Side-chain swaps in a minibinder for a Sphingomonas spore coat protein U domain

The target was a spore coat protein U domain-containing protein from Sphingomonas.

Target sequence: MPLFFLPIAAVVAAQAQPGTASTTVIYGVLAPVCTVEIATPAAVVSLDIRGAQSITPVTYHCNDVNGFTRQVSSQNGGALVRGTQRIGYRISQDGDAEIAIADASLAAPIVSTVGGSASVTGTSGMLSITVPVVPERLLAGDYTDVITIEITPN

Starting binder sequence: QAGLTPEEKAKYDAEVKRKFDKLADEFIAEMRALFKKFEPPRKRGMTEEEYREFMKEQNEIQAKYSALIREVQKGSSLVHLVLKANYLGN

Here is the predicted structure of the unmutated complex.
Amino acid sequence: MPLFFLPIAAVVAAQAQPGTASTTVIYGVLAPVCTVEIATPAAVVSLDIRGAQSITPVTYHCNDVNGFTRQVSSQNGGALVRGTQRIGYRISQDGDAEIAIADASLAAPIVSTVGGSASVTGTSGMLSITVPVVPERLLAGDYTDVITIEITPN
Amino acid sequence: QAGLTPEEKAKYDAEVKRKFDKLADEFIAEMRALFKKFEPPRKRGMTEEEYREFMKEQNEIQAKYSALIREVQKGSSLVHLVLKANYLGN
């Protein structure tokens, strides 16, 4: 079906189209749609807390029977950065086992495969970060990073 | 999103990123203003009344930006989360 619908309409002088004992059932093929959502565009990270800090829930939806691939990456390789100065951090995410992340580095992107049936109604987990060590002799100022989460249907 | 040419997808992704970045800057500015408003004197913490009002205002800012970001990320397969920390020197 070249287009999703609808079109043929009809009746076509109509509908019934030649052709078959044909039902005039019109149906479309749903293209996979995978979406990801966060609850905040930014988070302020405390440098005084050593344990995990909850940042935002992350919600995944995907109507692909084959599930999706998730990539989590950091602009600065898993560090809050000011000029040449870096404060390393690790991430975790709770939730279903397929979306869970256990205290991982973003020095390289984290790539995971998630099965299709778990995500049809949406699956969520809290994204948290841990700053295990604040280096000595940091310059005062703002340290930043950007986490990007992308999902792609399989 | 779906069915876009590579060029169209790149333009869409760039616009989404621009909107995320703008909202991130605005959110951080509002949160910093809130923290400054409730910064206690050096030798005492917040009173119970101050803490309650702080939490109320924090929740209001969060609800505002949760609604704003929902519109930007509607239908998106990609999100950007800005992280910020302020280091004051020990």

All structures and outcomes here were computed, and any statement about binding reflects predicted interface quality with no experiment behind it.

The first variant was Q62R/L78I/L81M. The binder's helical Q62 had hydrogen-bonded to the backbone of target A39, while on the binder's strand L78 lay against target T148 and E150, and L81 against I38, A42 and I55. Predicted binding was stronger, and this became the working design. R62 found no steady partner, I78 kept the leucine's contacts, and M81 additionally reached target T56. A flexible methionine may have fitted that largely nonpolar site better, though no swap was tested alone.

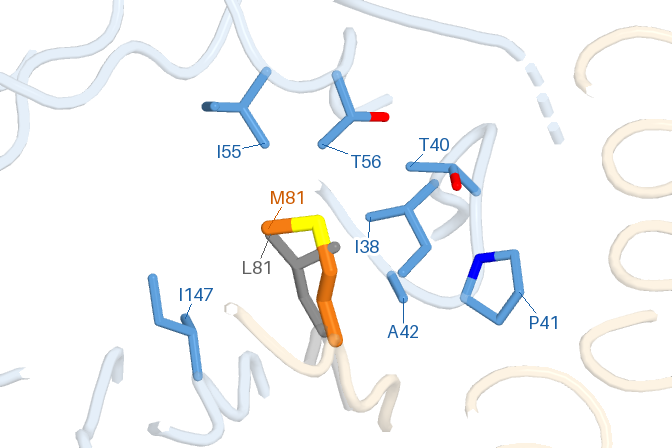
L81M near target I38, A42, I55 and T56, with the old side chain gray, the new one orange and target residues blue. Only one of the repeated predictions is pictured each time, with dashes for its possible hydrogen bonds; the description keeps to bonds found in a majority of the models.

M31A/R62Q changed two helical binder residues that had no steady target contact. It scored above the working design and replaced it. A31 still touched nothing, but the restored Q62 now packed against target A43 and V44 and hydrogen-bonded to the V44 backbone. The binder's first helix also traded contacts with target I38 and P41 for A43, T144 and V146. Since the start already had Q62, the smaller residue at 31 may have let the helices settle differently.

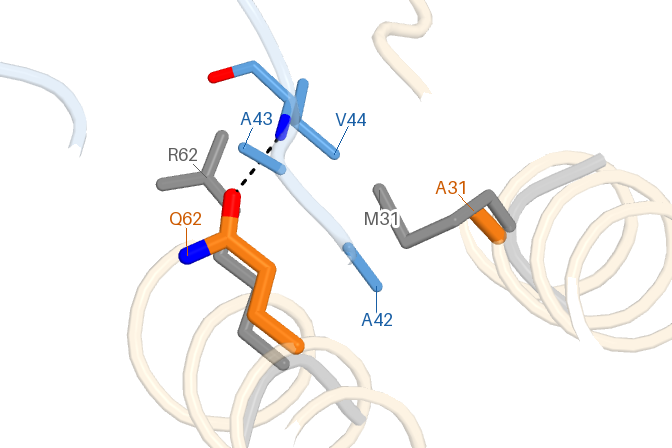
R62Q and M31A with target A42, A43 and V44, the old binder laid onto the new pose.

In F20M/S76A/H80F, binder F20 had rested on target V146, S76 had paired backbones with V36, and H80 had packed against and hydrogen-bonded to T148. By the model, the variant was less likely to bind. A76 kept the pairing, but M20 had no steady contact, and F80 lay on target V146 and T148 without the hydrogen bond. Either loss could have been responsible.

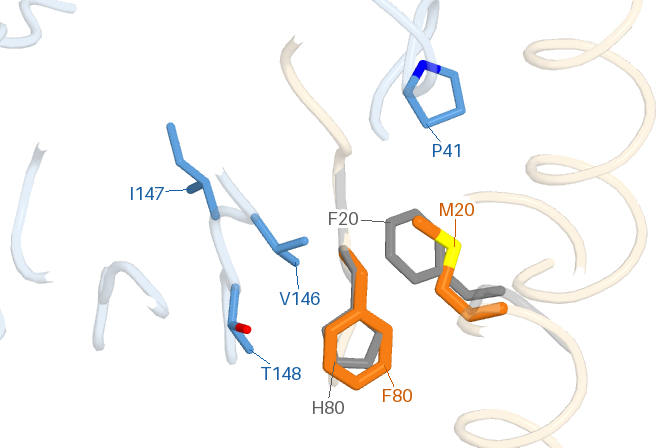
H80F and F20M with target V146 and T148.

Next came F27L/R32K/V79M. Binder F27 had covered target A42 and A43, R32 had formed a salt bridge with D142, and V79 had packed against V36 and I38. Predicted binding was about the same, so the working design stayed. L27 and K32 only grazed the target, while M79 added target E37 and P41, and binder F35 met A140 and G141. Gains and losses may have cancelled.

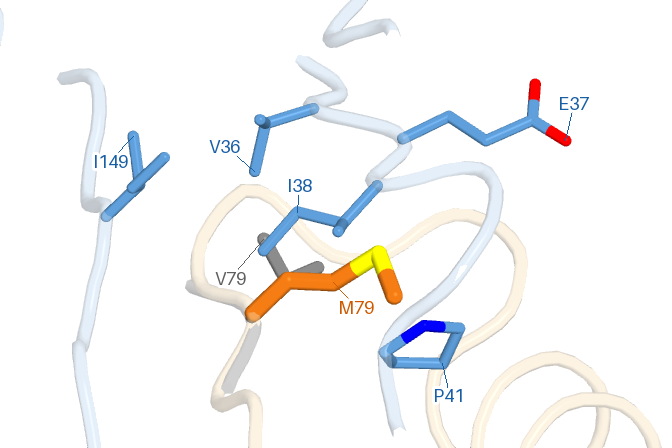
V79M among target V36, E37, I38 and P41.

F27L/S76E/G89Y replaced the same binder ring, along with S76, paired with target V36, and G89, which skimmed A140. It scored level with the working design. L27 again drew back, E76 kept the backbone pairing, and Y89 only brushed target L138 and A140. A contact made through the backbone probably asked little of the side chain at 76.

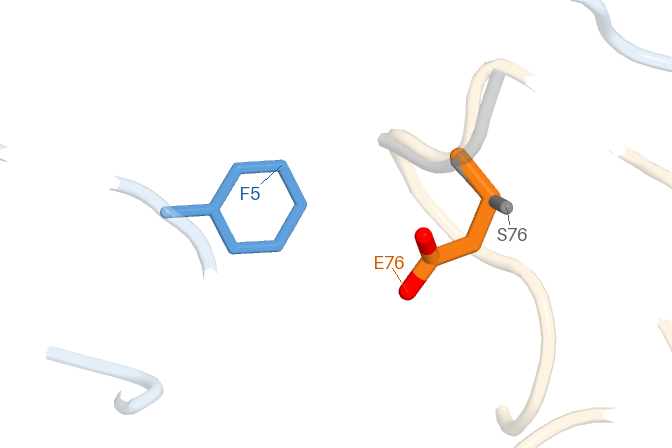
S76E with target F5.

I28H/Q62Y altered binder I28, which sat on target T144, and Q62, which engaged A43 and V44. The model rated it about as likely to bind. H28 stayed on T144, and Y62 spread over target A42, A43 and V44, perhaps making up in packing for the hydrogen bond it gave up.

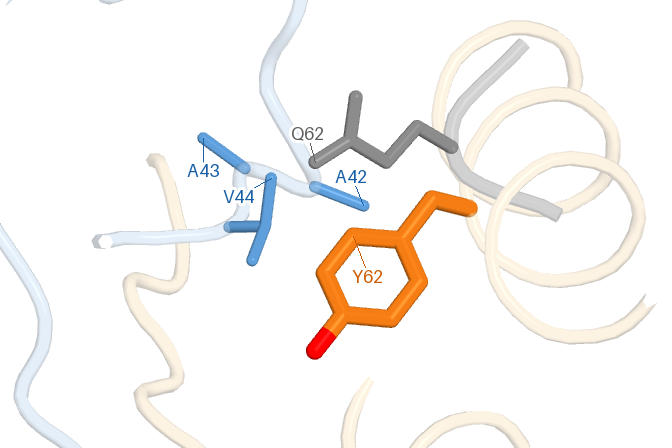
Q62Y beside target A42, A43 and V44.

A2K/F27L paired a swap at binder A2, in faint contact with target V33, with the removal of the ring over A42 and A43. Predicted binding hardly moved. K2 packed against V33, L27 scarcely reached A42, and binder R32 lost its salt bridge to target D142. As in the other F27L variants, binder F35 met target A140 and G141, which may have compensated.

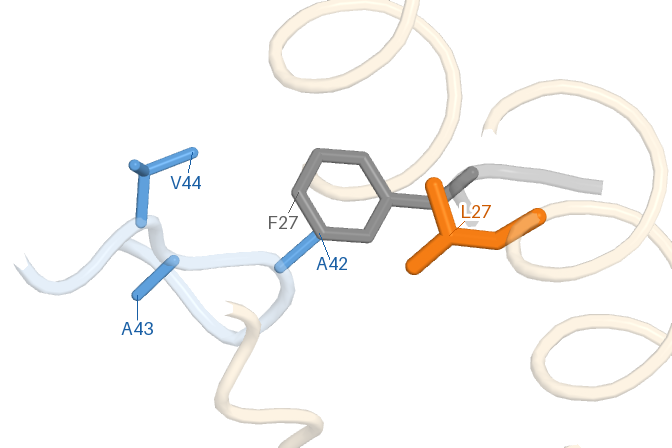
F27L near target A42, A43 and V44.

I78P/Y87F/L88Q involved binder I78, against target T148 and E150; Y87, among L47, V134, L138 and Y143; and L88, just grazing A140. It scored on a par with the working design. P78 held only E150, F87 kept the tyrosine's partners and added target L139, and Q88 remained marginal. Proline lacks a backbone NH, but the strand pairing ran through the neighboring binder residues, which may explain the tolerance.

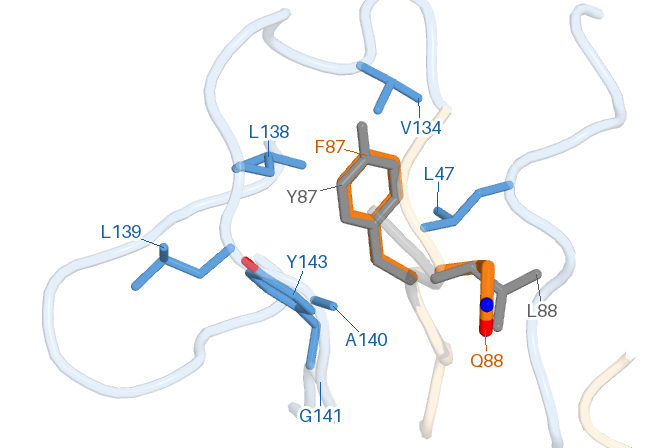
Y87F and L88Q with target L47, V134, L138, A140 and Y143.

F27K alone replaced the binder's ring over target A42 and A43. Predicted binding was weaker. K27 packed against target P41 and hydrogen-bonded to T40 and the A42 backbone, but binder F20, I28 and R32 lost their packing on target V146, T144 and D142. Given that leucine was tolerated, the likely trouble was a charge on a nonpolar patch, shifting the helix at a cost the new hydrogen bonds did not repay.

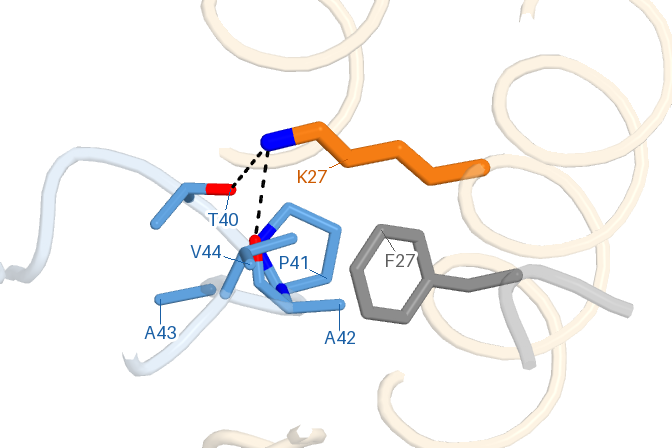
F27K with target T40, P41, A42 and A43.

R32K/I78M changed the binder's salt-bridge partner for target D142 and its residue over T148 and E150. The variant was no more or less likely to bind, by the model. K32 touched D142 without a salt bridge, M78 kept both contacts, and binder K9 formed a salt bridge with target E150. Neither position seemed to need its exact side chain.

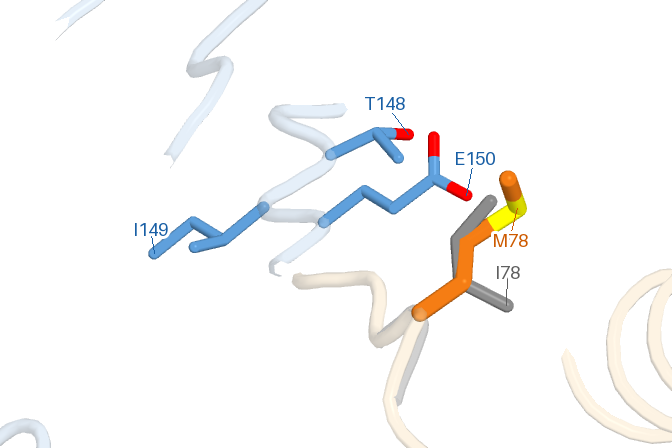
I78M beside target T148, I149 and E150.

In F20I/I28R/M81K, binder F20 had touched target V146, I28 had touched T144, and M81 had been tucked among I38, P41, T56, L127 and I147. It scored far below the working design. I20 had no steady contact, while R28 stayed on T144. K81 hydrogen-bonded to the backbones of target T40 and I55 but no longer packed against L127 or I147. Burying a charge in that greasy pocket was a plausible cause, although the other swaps may have contributed.

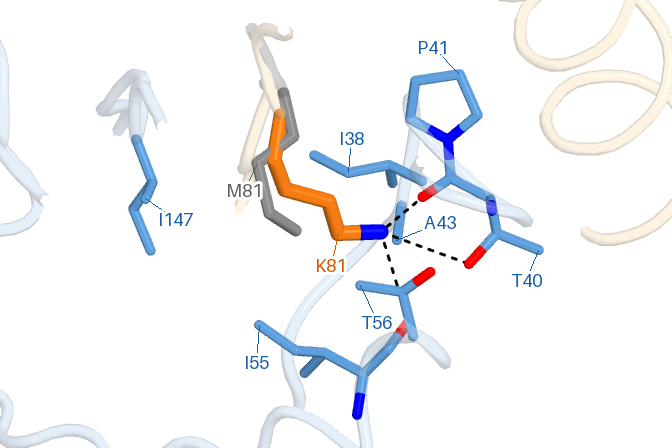
M81K among target I38, T40, P41, I55, T56 and I147.

F20Y/S66H/A85V replaced binder F20, on target V146; S66, which lay against T40 and P41 and hydrogen-bonded to the A42 backbone; and A85, facing V45 and L47. Predicted binding was much weaker. Y20 only skimmed target I38 and P41, H66 touched just A39, and the first helix slid back toward target P41. V85 kept the alanine's contacts. Larger side chains may have crowded the fit, but their effects could not be separated.

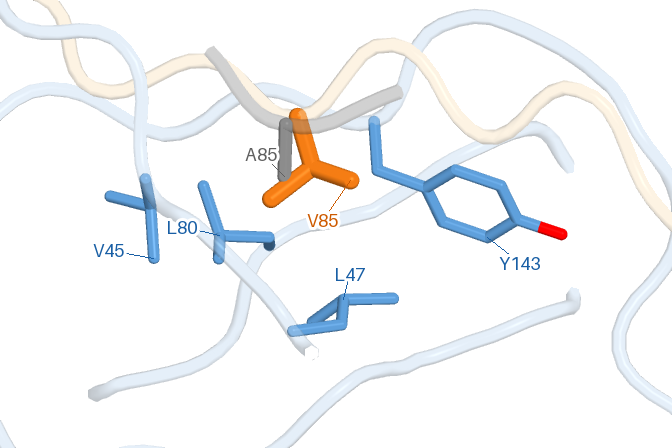
A85V with target V45, L47, L80 and Y143.

Y87F on its own removed the hydroxyl from the binder ring lying among target L47, V134, L138 and Y143. The variant scored about even with the working design. F87 kept L47 and L138 and gained L139 and A140, while losing V134, Y143 and the backbone pairing with target G141. Nonpolar packing apparently mattered more here than the hydroxyl.

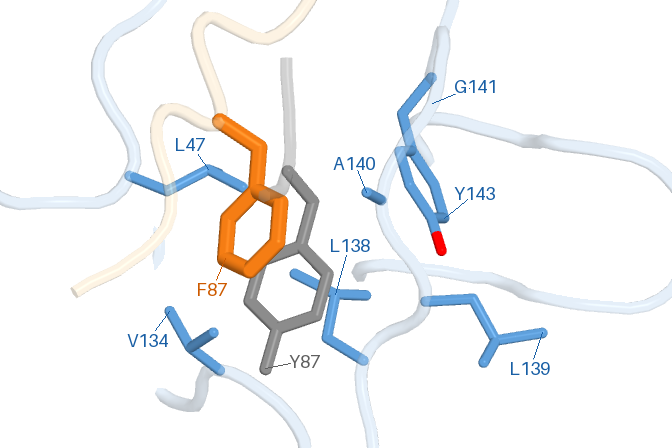
Y87F among target L47, L138, L139, A140 and Y143.

P41A changed the binder's own P41, a first-helix residue with no steady target contact. By the model it was more likely to bind, and it became the working design. A41 made no steady contact either, but binder F35 now packed against target V44 and N86 hydrogen-bonded to D142. The effect was presumably indirect, with loss of the rigid proline letting the helix adjust.

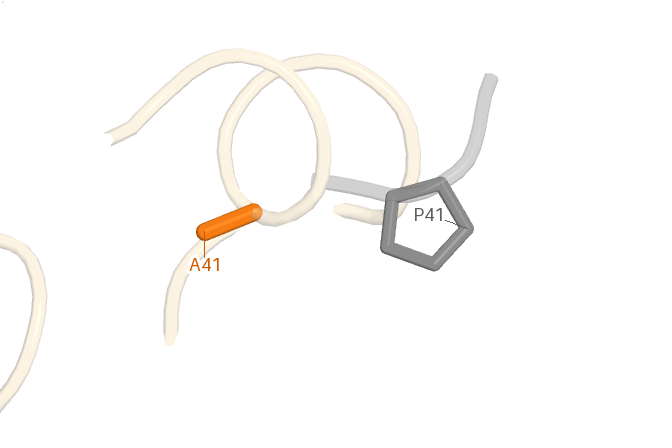
P41A in the binder, with the old binder laid onto the new pose.

M81L/N86F/N90Y altered binder M81 in its pocket, N86 with its hydrogen bond to target D142, and N90, which brushed E136. Predicted binding was essentially unchanged. L81 lost target T56 and L127 but gained I55. F86 packed against target V44, V45 and S46 and paired backbones with V45 and L47, and the binder's tail moved toward target D48, which Y90 only grazed. The tail seemed to have exchanged one arrangement for a comparable one.

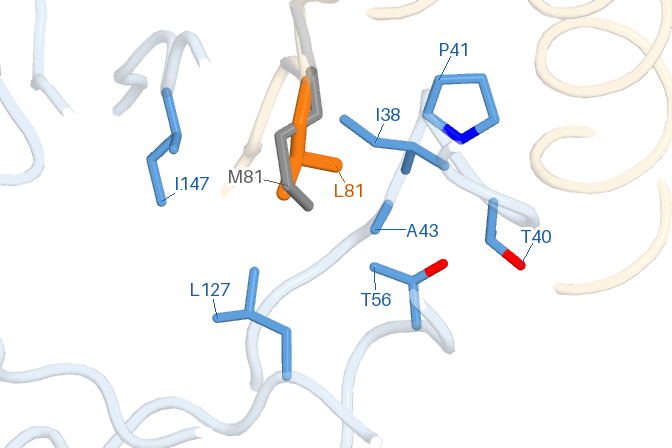
M81L among target I38, P41, T56, L127 and I147.

In S66N/V82F, binder S66 had engaged target T40, P41 and A42, and V82 had packed against A42 while pairing backbones with P41 and A43. The variant scored below the working design. N66 kept the serine's contacts and F82 the pairing, but the ring lay on target T144, which binder I28 no longer reached. Binder D13 also came near the like-charged target E150. The ring may have displaced the first helix.

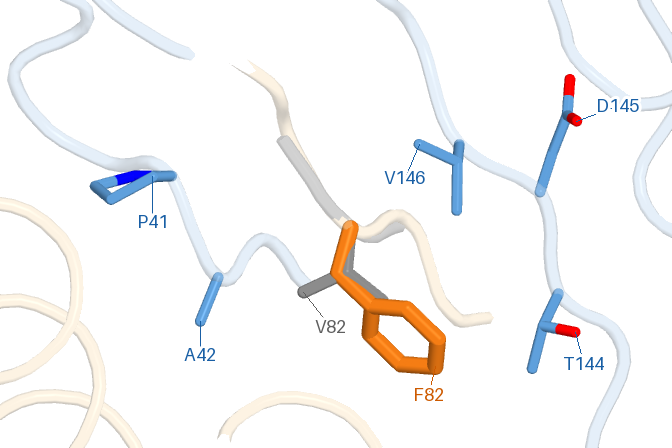
V82F with target P41, A42, T144 and V146.

R32V/A85S replaced binder R32, salt-bridged to target D142, and A85, against V45 and L47. The model saw little difference in the likelihood of binding. V32 still touched D142, and S85 stayed on L47 while hydrogen-bonding to the V45 backbone. The salt bridge again looked dispensable, and serine was probably small enough to stand in for alanine.

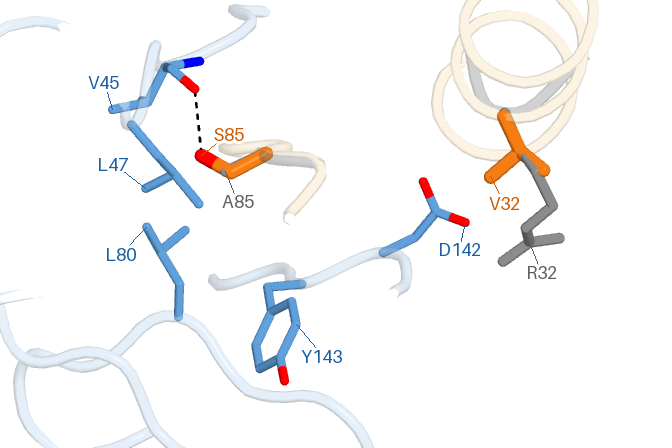
A85S and R32V with target V45, L47, D142 and Y143.

F27M/H80N/V82W changed binder F27, over target A42 and A43; H80, on T148; and V82, against A42. Predicted binding came out weaker. M27 kept only A42, and N80 kept the hydrogen bond to T148 but not the packing. W82, like F82, lay on target T144, and binder I28 again lost that contact. The repetition pointed to excess bulk at 82, though neither aromatic was tested alone.

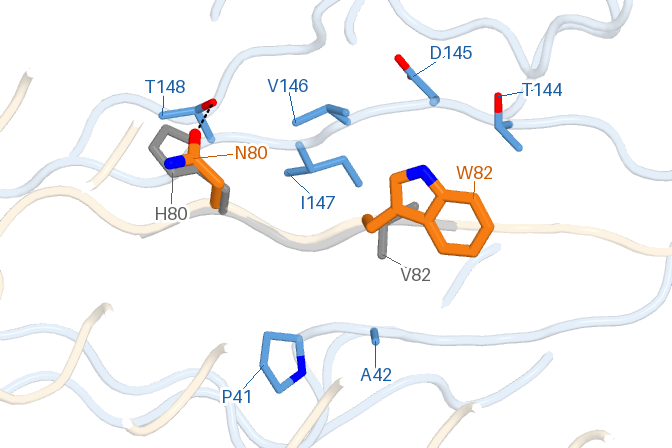
V82W and H80N with target A42, T144, V146 and T148.

The best design overall carried M31A, P41A, L78I and L81M, with position 62 back at glutamine. It scored far above the start, and its predicted interface was confident.

Final binder sequence: QAGLTPEEKAKYDAEVKRKFDKLADEFIAEARALFKKFEPARKRGMTEEEYREFMKEQNEIQAKYSALIREVQKGSSIVHMVLKANYLGN

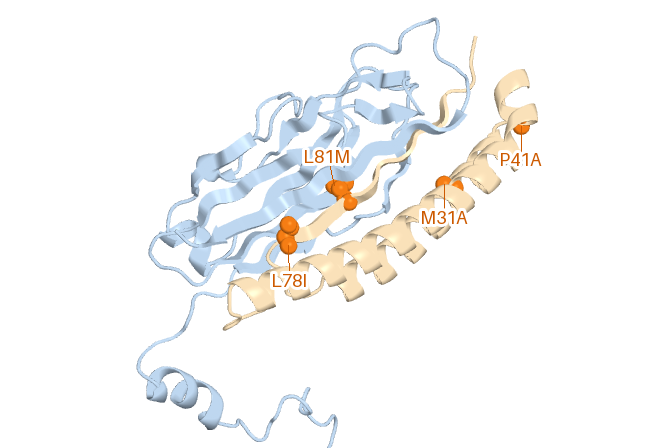
The final complex, with the target pale blue, the binder pale orange and the side chains that differ from the start as orange spheres.

For this target, the predictions favored a binder strand, here residues 76 to 87, that paired with the target's backbone on both sides, along V36 to V45 and G141 to I151. Its pocket-facing side chains were best kept nonpolar: valine or methionine at 79, methionine or leucine at 81, and an aromatic ring at 87. Leucine at 83, against target V45, Y89, I129 and I147, was never varied. Alanine or serine suited 85, and a compact valine suited 82.

On the binder's helices, the predictions favored phenylalanine or leucine at 27, glutamine or tyrosine at 62 against target A43 and V44, and alanine at 31 and 41, away from direct contact. Binder F20, S66 and H80 looked worth keeping, since every variant that changed them scored lower, although always with other swaps present. Positions 32 and 78 were permissive. The things to avoid were lysine at 27 and, on the weaker evidence of combined swaps, a charge at 81, an aromatic at 82 and a branched residue at 85.